# Editing a minibinder against a DUF4258 domain protein

Target, a DUF4258 domain-containing protein from Hyphomicrobiales: MSEPPEIKLVDLAEPWNPAQATERIRSIAKGVYDLAYKRHALKQLDDRSLIMGDLTFLLKNGFVYEPGVSATRPPFWKYQIQCTTPNSKNREVRAVVIPDWKRKGIKVVTVMWADEPVQGG

Starting binder, 70 residues: NSNYFKKLDPDVLAFRLDPDMSEEEFMRMLRDLLKNSARSKEEADRIERHFMPLGEQMKREKAERERAAQ

Backbone model:
């Protein structure tokens, strides 16, 4: 009787590729986790007629399409996760997040529309 | 440093979410968040405005999971 392969020993080294980031952020957000957010993130939600439930929905169901980039403090990396949410009226919402797999946490740095142009200020 | 998010950024608020928490546990978490983190009445009102609908959403999601599990 051969041993069934379980999950292969997982390479958790960051930066995660988009598929890994999608899977792992969703996995954290579907379990028990610490959600941290910058105080201004609630205003960013308000300005877009979104609520915290849109943010948690995004973390559980969103997609990462781009590779992670270094956060300010090593060893953390930032990812952009996006999808439509319950109150987004079919517009995609993007959050810039810093996951922490070991501690099961997600820090939300910013919330924006995925189609917003990048502004210098 | 187990509290990276809090220690390195005083402008961060944090709370623990458990998808299976009861309504009572959610309301306790919300009261603690308001007590320990809100710095003004305006901020407290904003936190409540965001978190009360979240509690309803989590309640619906929990019920859906329980139905799917039989």
């Amino acid at each position: 009787m051969s041993e069934p392969p379980e999950i292969k020993l997982v390479d958790l080294a960051e930066p995660w590729n988009p598929a890994q980031a999608t899977e792992r952020i969703r996995s954290i957000a579907k379990g028990v986790y610490d959600l941290a957010y910058k105080r201004h993130a609630l205003k960013q939600l308000d300005d877009r007629s979104l609520i915290m439930g849109d943010l948690t929905f995004l973390l559980k169901n969103g997609f990462v399409y781009e590779p992670g980039v270094s956060a300010t403090r090593p060893p953390f990396w930032k990812y952009q996760i996006q999808c439509t949410t319950p109150n987004s009226k079919n517009r995609e919402v993007r959050a810039v997040v810093i996951p922490d797999w070991k501690r099961k946490g997600i820090k939300v740095v910013t919330v924006m529309w995925a189609d917003e142009p990048v502004q210098g200020g | 440093n187990s509290n990276y998010f809090k220690k390195l950024d005083p402008d961060v608020l944090a709370f623990r979410l458990d998808p299976d928490m009861s309504e009572e546990e959610f309301m306790r978490m919300l009261r603690d968040l308001l007590k320990n983190s809100a710095r003004s009445k305006e901020e407290a009102d904003r936190i409540e405005r965001h978190f009360m609908p979240l509690g309803e959403q989590m309640k619906r999601e929990k019920a859906e999971r329980e139905r799917a599990a039989q």

The site centres on the target's Tyr33–Lys38 strand, which pairs with binder residues 12–17. Nearby, the binder's third helix meets target Leu42, Asp46, Ile51 and Met52. Every structure and outcome here is computed, and none is measured. Each step edits the parent sequence, meaning the best design so far.

## Step 1: Arg16Phe

Problem: Would Arg16Phe make the binder better?

Solution: Probably not; it looks far worse. In the binder's strand, Arg16 rests against target Val32 and forms a salt bridge with target Asp34. Phenylalanine cannot pair with an acid, which may explain why no reliable binding mode emerges.

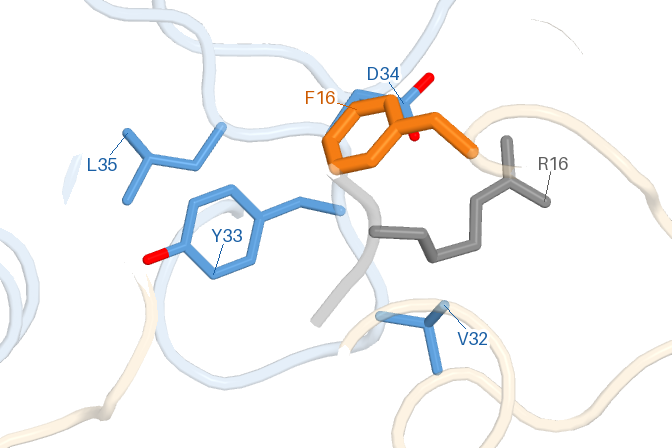
Arg16Phe overlaid on the parent pose near target Val32 and Asp34, with the old side chain gray, the new orange and target residues blue. These views use one predicted model apiece and draw its polar contacts as dashes; the text counts only contacts that most of the models share.

## Step 2: Leu8Phe/Arg16Gly/Glu43Arg/Phe51Tyr

Problem: Would you expect these edits to help the binder engage the target?

Solution: No, they should greatly hinder engagement. The complex cannot be modelled with confidence. Gly16 removes the partner of target Asp34, and Arg43 puts a positive charge where glutamate pairs with target Arg39. Either could be costly, but neither is isolated.

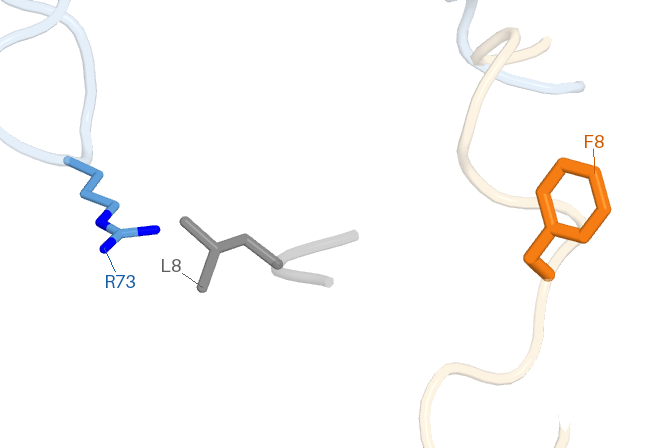
Leu8Phe overlaid on the parent pose beside target Arg73.

## Step 3: Asn1Arg/Tyr4Ile/Asp11Phe/Leu17Ala

Problem: Does this set help, hurt or make no difference?

Solution: It is predicted to hurt badly, leaving the binder's placement uncertain. In the parent, Tyr4 touches target Phe76, Asp11 makes a backbone hydrogen bond with target Arg39, and Leu17 lies against target Tyr33. Shrinking Leu17 may weaken that end of the strand, though the other edits could also contribute.

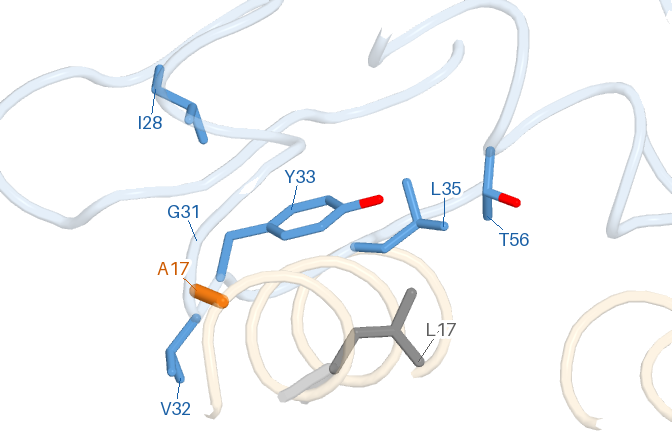
Leu17Ala overlaid on the parent pose near target Tyr33 and Leu35.

## Step 4: Leu8Glu/Phe15Met/Leu17Met/Ile47Val

Problem: Is this variant going to bind the target worse?

Solution: Yes, worse, by prediction. Met15 keeps its backbone hydrogen bond but loses phenylalanine's packing against target Leu35 and Tyr37, and binder Val12 also loses contacts. Met17 newly reaches target Leu35, apparently without making up the difference. Positions 8 and 47 remain marginal contacts.

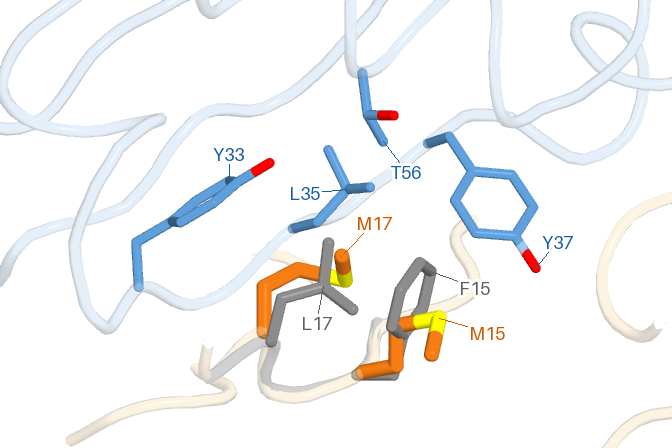
Leu17Met and Phe15Met with target Tyr33, Leu35 and Tyr37.

## Step 5: His50Gln

Problem: Would His50Gln be preferred over the parent sequence for engaging the target?

Solution: Yes, it is predicted to bind better. In the third helix, His50 hydrogen-bonds to target Asp46 and the Met52 backbone. Gln50 bonds to the backbones of both target Leu50 and Met52 while still touching Leu42, Leu45 and Ile51. Its flexible amide probably suits these exposed backbone groups better than a ring does. This becomes the parent sequence.

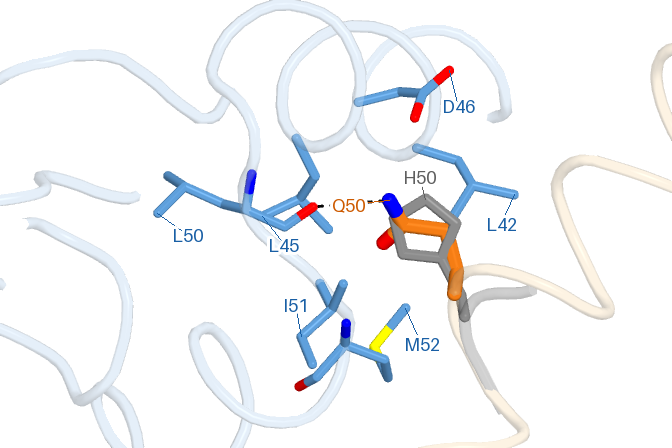
His50Gln among target Leu42, Asp46, Leu50, Ile51 and Met52.

## Step 6: Asn3Arg/Leu17Met/Arg49Glu/Glu61Arg

Problem: Would these edits make the binder better?

Solution: Probably not; it looks much worse. Glu49 turns a salt bridge with target Asp46 into a meeting of like charges, a plausible source of harm. Arg61 loses the pairing with target Lys60, and binder Gln50 loses a hydrogen bond to target Met52. Met17 again reaches target Leu35.

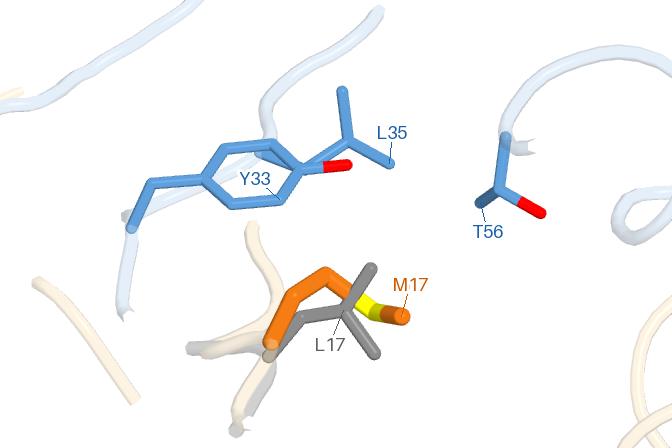
Leu17Met near target Tyr33, Leu35 and Thr56.

## Step 7: Arg16Ser/Leu17Tyr/Ile47Val/Gln50Glu

Problem: Would you expect this combination to help engagement?

Solution: No, it should hinder engagement severely. No dependable complex is found, so explanations are tentative. Ser16 cannot form the salt bridge with target Asp34. Glu50 lacks glutamine's side-chain hydrogen-bond donor and brings a negative charge toward target Asp46.

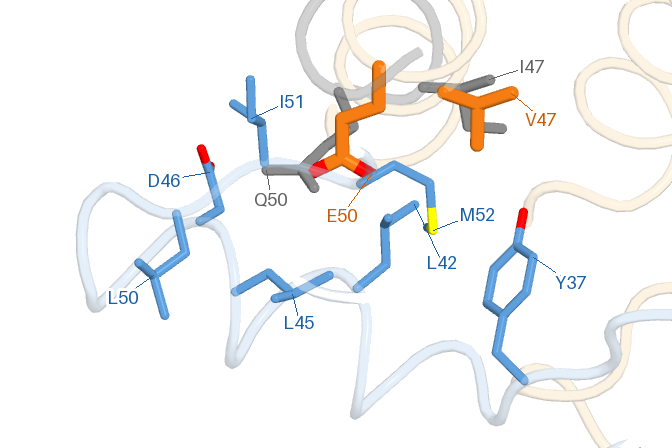
Gln50Glu and Ile47Val overlaid on the parent pose near target Leu42, Asp46 and Met52.

## Step 8: Leu13Val/Phe15Tyr/Arg46Tyr/Glu61Leu

Problem: How do these edits rate: helpful, harmful or neutral?

Solution: Very harmful, in the model. Val13 and Tyr15 preserve the strand's contacts. Tyr46 still lies against the target helix but cannot form arginine's salt bridge with target Asp46, and Leu61 drops the one with target Lys60. Lost charge pairing may be responsible.

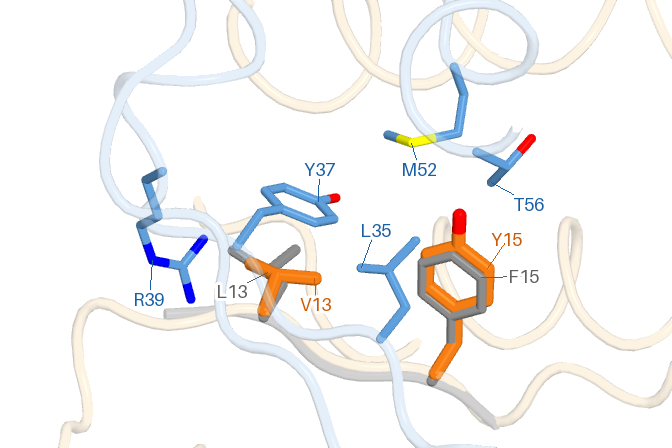
Phe15Tyr and Leu13Val beside target Leu35, Tyr37 and Arg39.

## Step 9: Ala14Asn/Asp18Ala/Glu43Lys/Arg46Gln

Problem: Is this variant going to bind worse?

Solution: Yes, it is expected to bind far worse. Lys43 and Gln46 give up salt bridges with target Arg39 and Asp46, respectively. Asn14 only grazes target Ala36, and Ala18 leaves target Val32. The binder shifts, and new contacts from its Glu23 to target Thr56 and Lys60 seem too little to compensate.

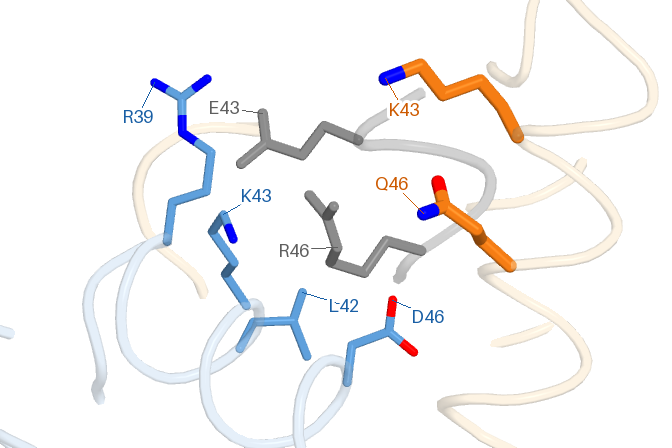
Arg46Gln and Glu43Lys with target Arg39, Leu42, Lys43 and Asp46.

## Step 10: Asn1Ser/Leu13Ile/Phe15Leu/Pro19Glu

Problem: Would this variant be preferred over the parent sequence?

Solution: No, the parent is predicted to bind much better. The variant has no convincing placement. Leu15 removes the ring facing target Leu35 and Tyr37, while Glu19 replaces a rigid proline lying against target Gly31 and Val32. Which edit matters most is unresolved.

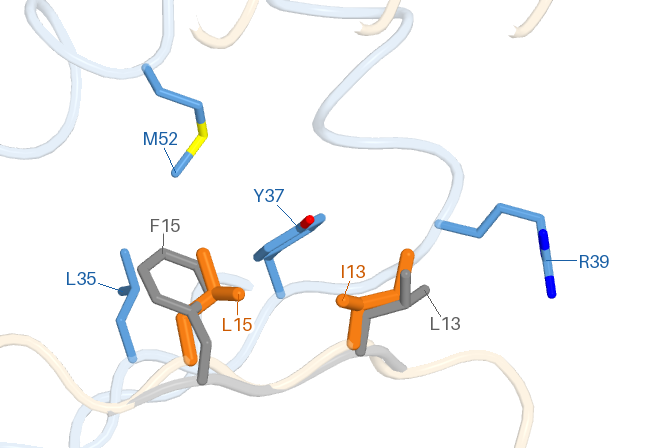
Leu13Ile and Phe15Leu near target Leu35, Tyr37 and Arg39.

## Step 11: Ser2Leu/Phe5Tyr/Phe51Leu/Pro53Lys

Problem: Would these edits make the binder better?

Solution: Probably, yes. Leu2 gains a contact with target Asp34, and Tyr5, in the first helix, meets target Asp34 and Ala36 instead of Phe76 and Asp100. In the third helix, Leu51 keeps target Met52 but loses Tyr37, and Lys53 keeps target Ile51. Binder Asp9 regains a salt bridge with target Lys107. The N-terminal end may sit better, though no edit can be credited alone. All four carry forward.

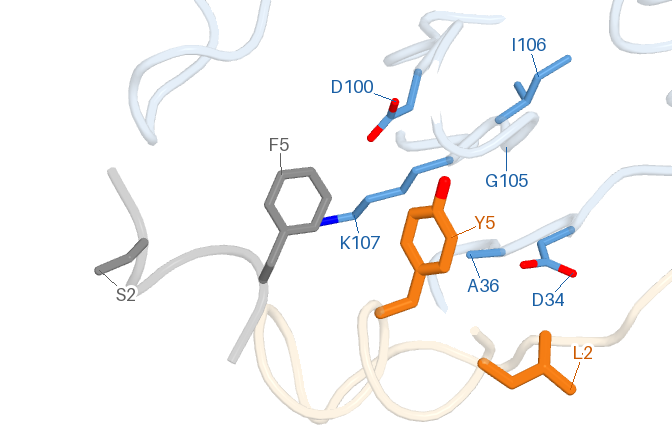
Phe5Tyr and Ser2Leu near target Asp34, Ala36 and Asp100, with the old binder overlaid on the new pose.

## Step 12: Ala14Val

Problem: Would you expect Ala14Val to help engagement?

Solution: No, predicted engagement seems unaffected. Both side chains touch target Ala36. Valine generally suits strands, but here it finds no additional partner, and the parent keeps alanine.

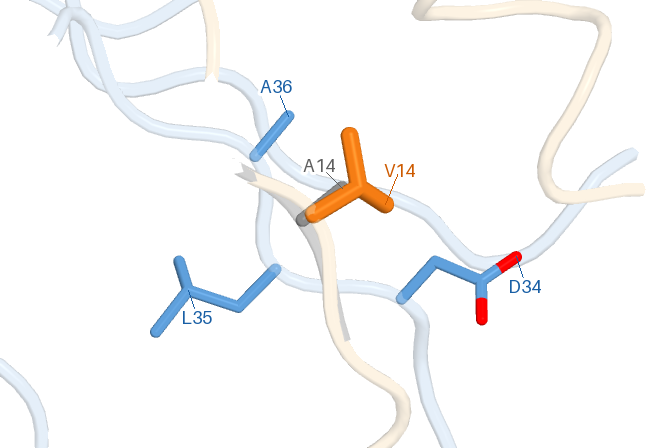
Ala14Val beside target Asp34, Leu35 and Ala36.

## Step 13: Tyr4Leu/Asp18Glu/Pro19Ala/Gln50Ser

Problem: Does this set help, hurt or make no difference?

Solution: It is predicted to hurt greatly. Ser50 retains only a hydrogen bond to the target's Met52 backbone and is probably too short for glutamine's other partners. Leu4 loses target Arg103 and Ala19 hardly reaches target Gly31, while Glu18 still touches target Val32. The cost may be shared.

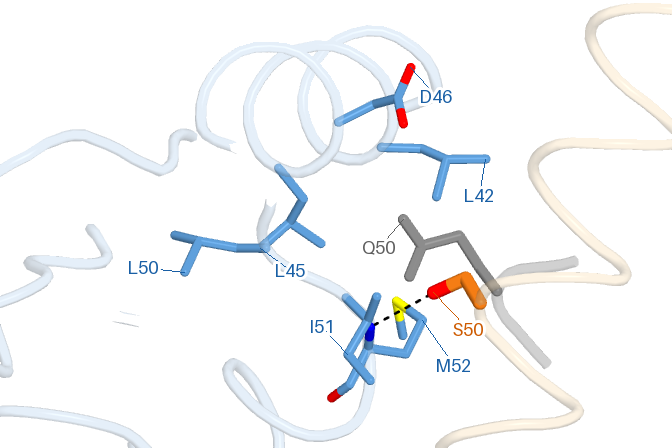
Gln50Ser among target Leu42, Asp46, Leu50, Ile51 and Met52.

## Step 14: Glu61Gln

Problem: Is the Glu61Gln variant going to bind worse?

Solution: No, it should bind about equally. Late in the third helix, glutamine gives up the salt bridge and only brushes target Lys60. That pairing seems dispensable, suggesting that its loss alone does not explain steps 6 and 8. The parent keeps glutamate.

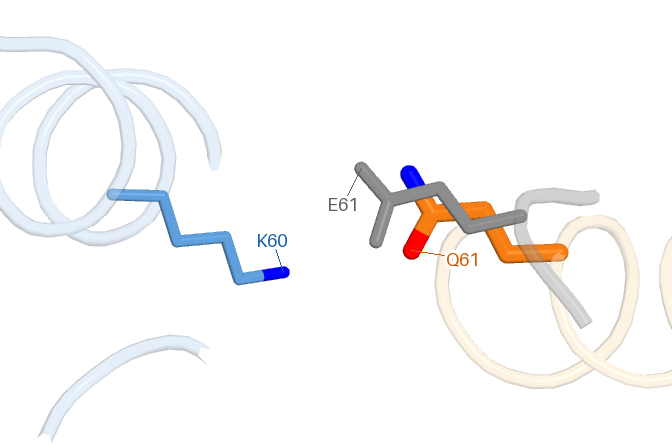
Glu61Gln next to target Lys60.

## Step 15: Leu13Asn/Ala14Val/Met29Gln/Asn36Asp

Problem: Would this variant be preferred over the parent sequence?

Solution: Yes, it is expected to bind better. Asn13 keeps its backbone bond and packing with target Tyr37 but leaves Arg39. Val14 now touches target Asp34 as well as Ala36, and binder Val12 gains target Ala36 and Lys107, although binder Phe15 loses its packing. Gln29 and Asp36, in the second helix, make no lasting target contact. Ala14Val alone is neutral, so the gain presumably involves the other edits, but the contacts do not show how. This becomes the parent sequence.

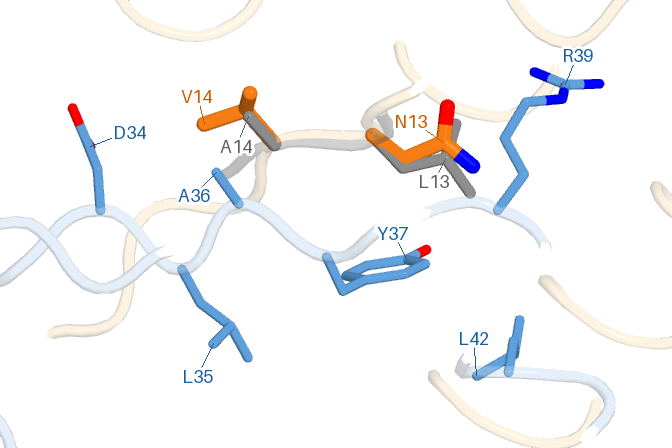
Leu13Asn and Ala14Val along target Asp34, Ala36, Tyr37 and Arg39.

## Step 16: Gln50Asn

Problem: Would Gln50Asn make the binder better?

Solution: Probably not; it looks far worse. Asparagine still bonds to target Asp46 and touches Ile51, but it loses the hydrogen bonds to the target's Leu50 and Met52 backbones and the packing against Leu42 and Met52. The same amide, one carbon shorter, apparently cannot span this site.

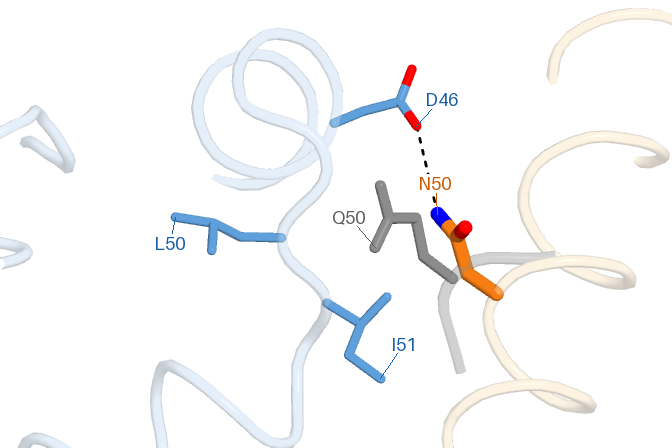
Gln50Asn near target Asp46, Leu50 and Ile51, with the old binder overlaid on the new pose.

## Step 17: Ile47Leu

Problem: Would you expect Ile47Leu to help engagement?

Solution: No, it should hinder engagement. Both isomers touch target Leu42 from the third helix, and binder Val12 loses target Ala36. These small differences do not clearly explain the decline; side-chain shape may matter.

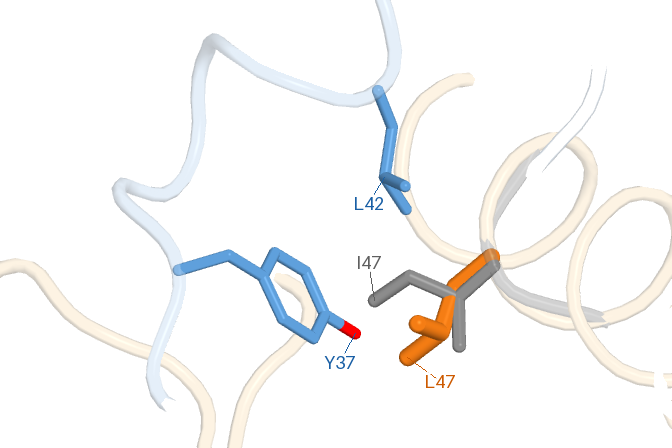
Ile47Leu near target Tyr37 and Leu42.

## The final design

The best design combines the edits of steps 5, 11 and 15. It is predicted to be far better than the start, with a confidently modelled interface.

Final binder: NLNYYKKLDPDVNVFRLDPDMSEEEFMRQLRDLLKDSARSKEEADRIERQLMKLGEQMKREKAERERAAQ

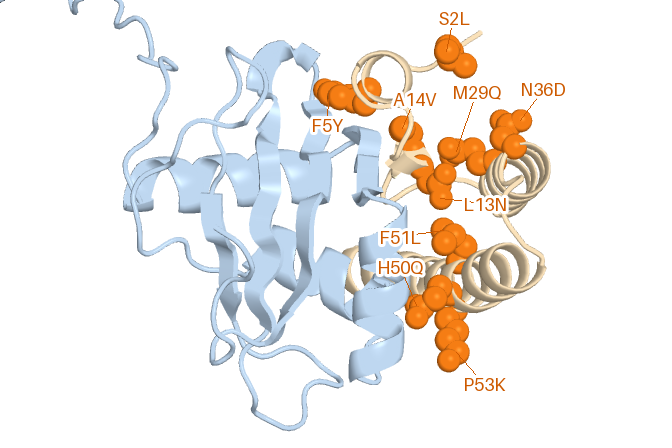
The final complex, with the target pale blue, the binder pale orange and side chains that differ from the start as orange spheres.

## What this target wants

The predictions favor a binder strand whose backbone at positions 13, 15 and 17 pairs with target Tyr37, Leu35 and Tyr33. Compact hydrophobic side chains fit positions 12 and 14, and position 16 calls for arginine facing target Asp34.

In the third helix, they favor glutamine at 50, long enough to reach the target's Leu50 and Met52 backbones, and isoleucine at 47 against target Leu42. The best design also retains complementary charges: binder Arg46 and Arg49 with target Asp46, Glu43 with target Arg39, and Asp9 and Asp11 with the target's basic patch at Lys38, Arg39 and Lys107. Its Tyr5 hydrogen-bonds to target Asp100. Support for these last contacts is indirect, since none is tested alone.

The predictions argue against replacing Arg16, shortening Gln50, exchanging Ile47 for leucine and, less certainly, removing or reversing the charges facing target Arg39 and Asp46. The charge at binder position 61 appears optional.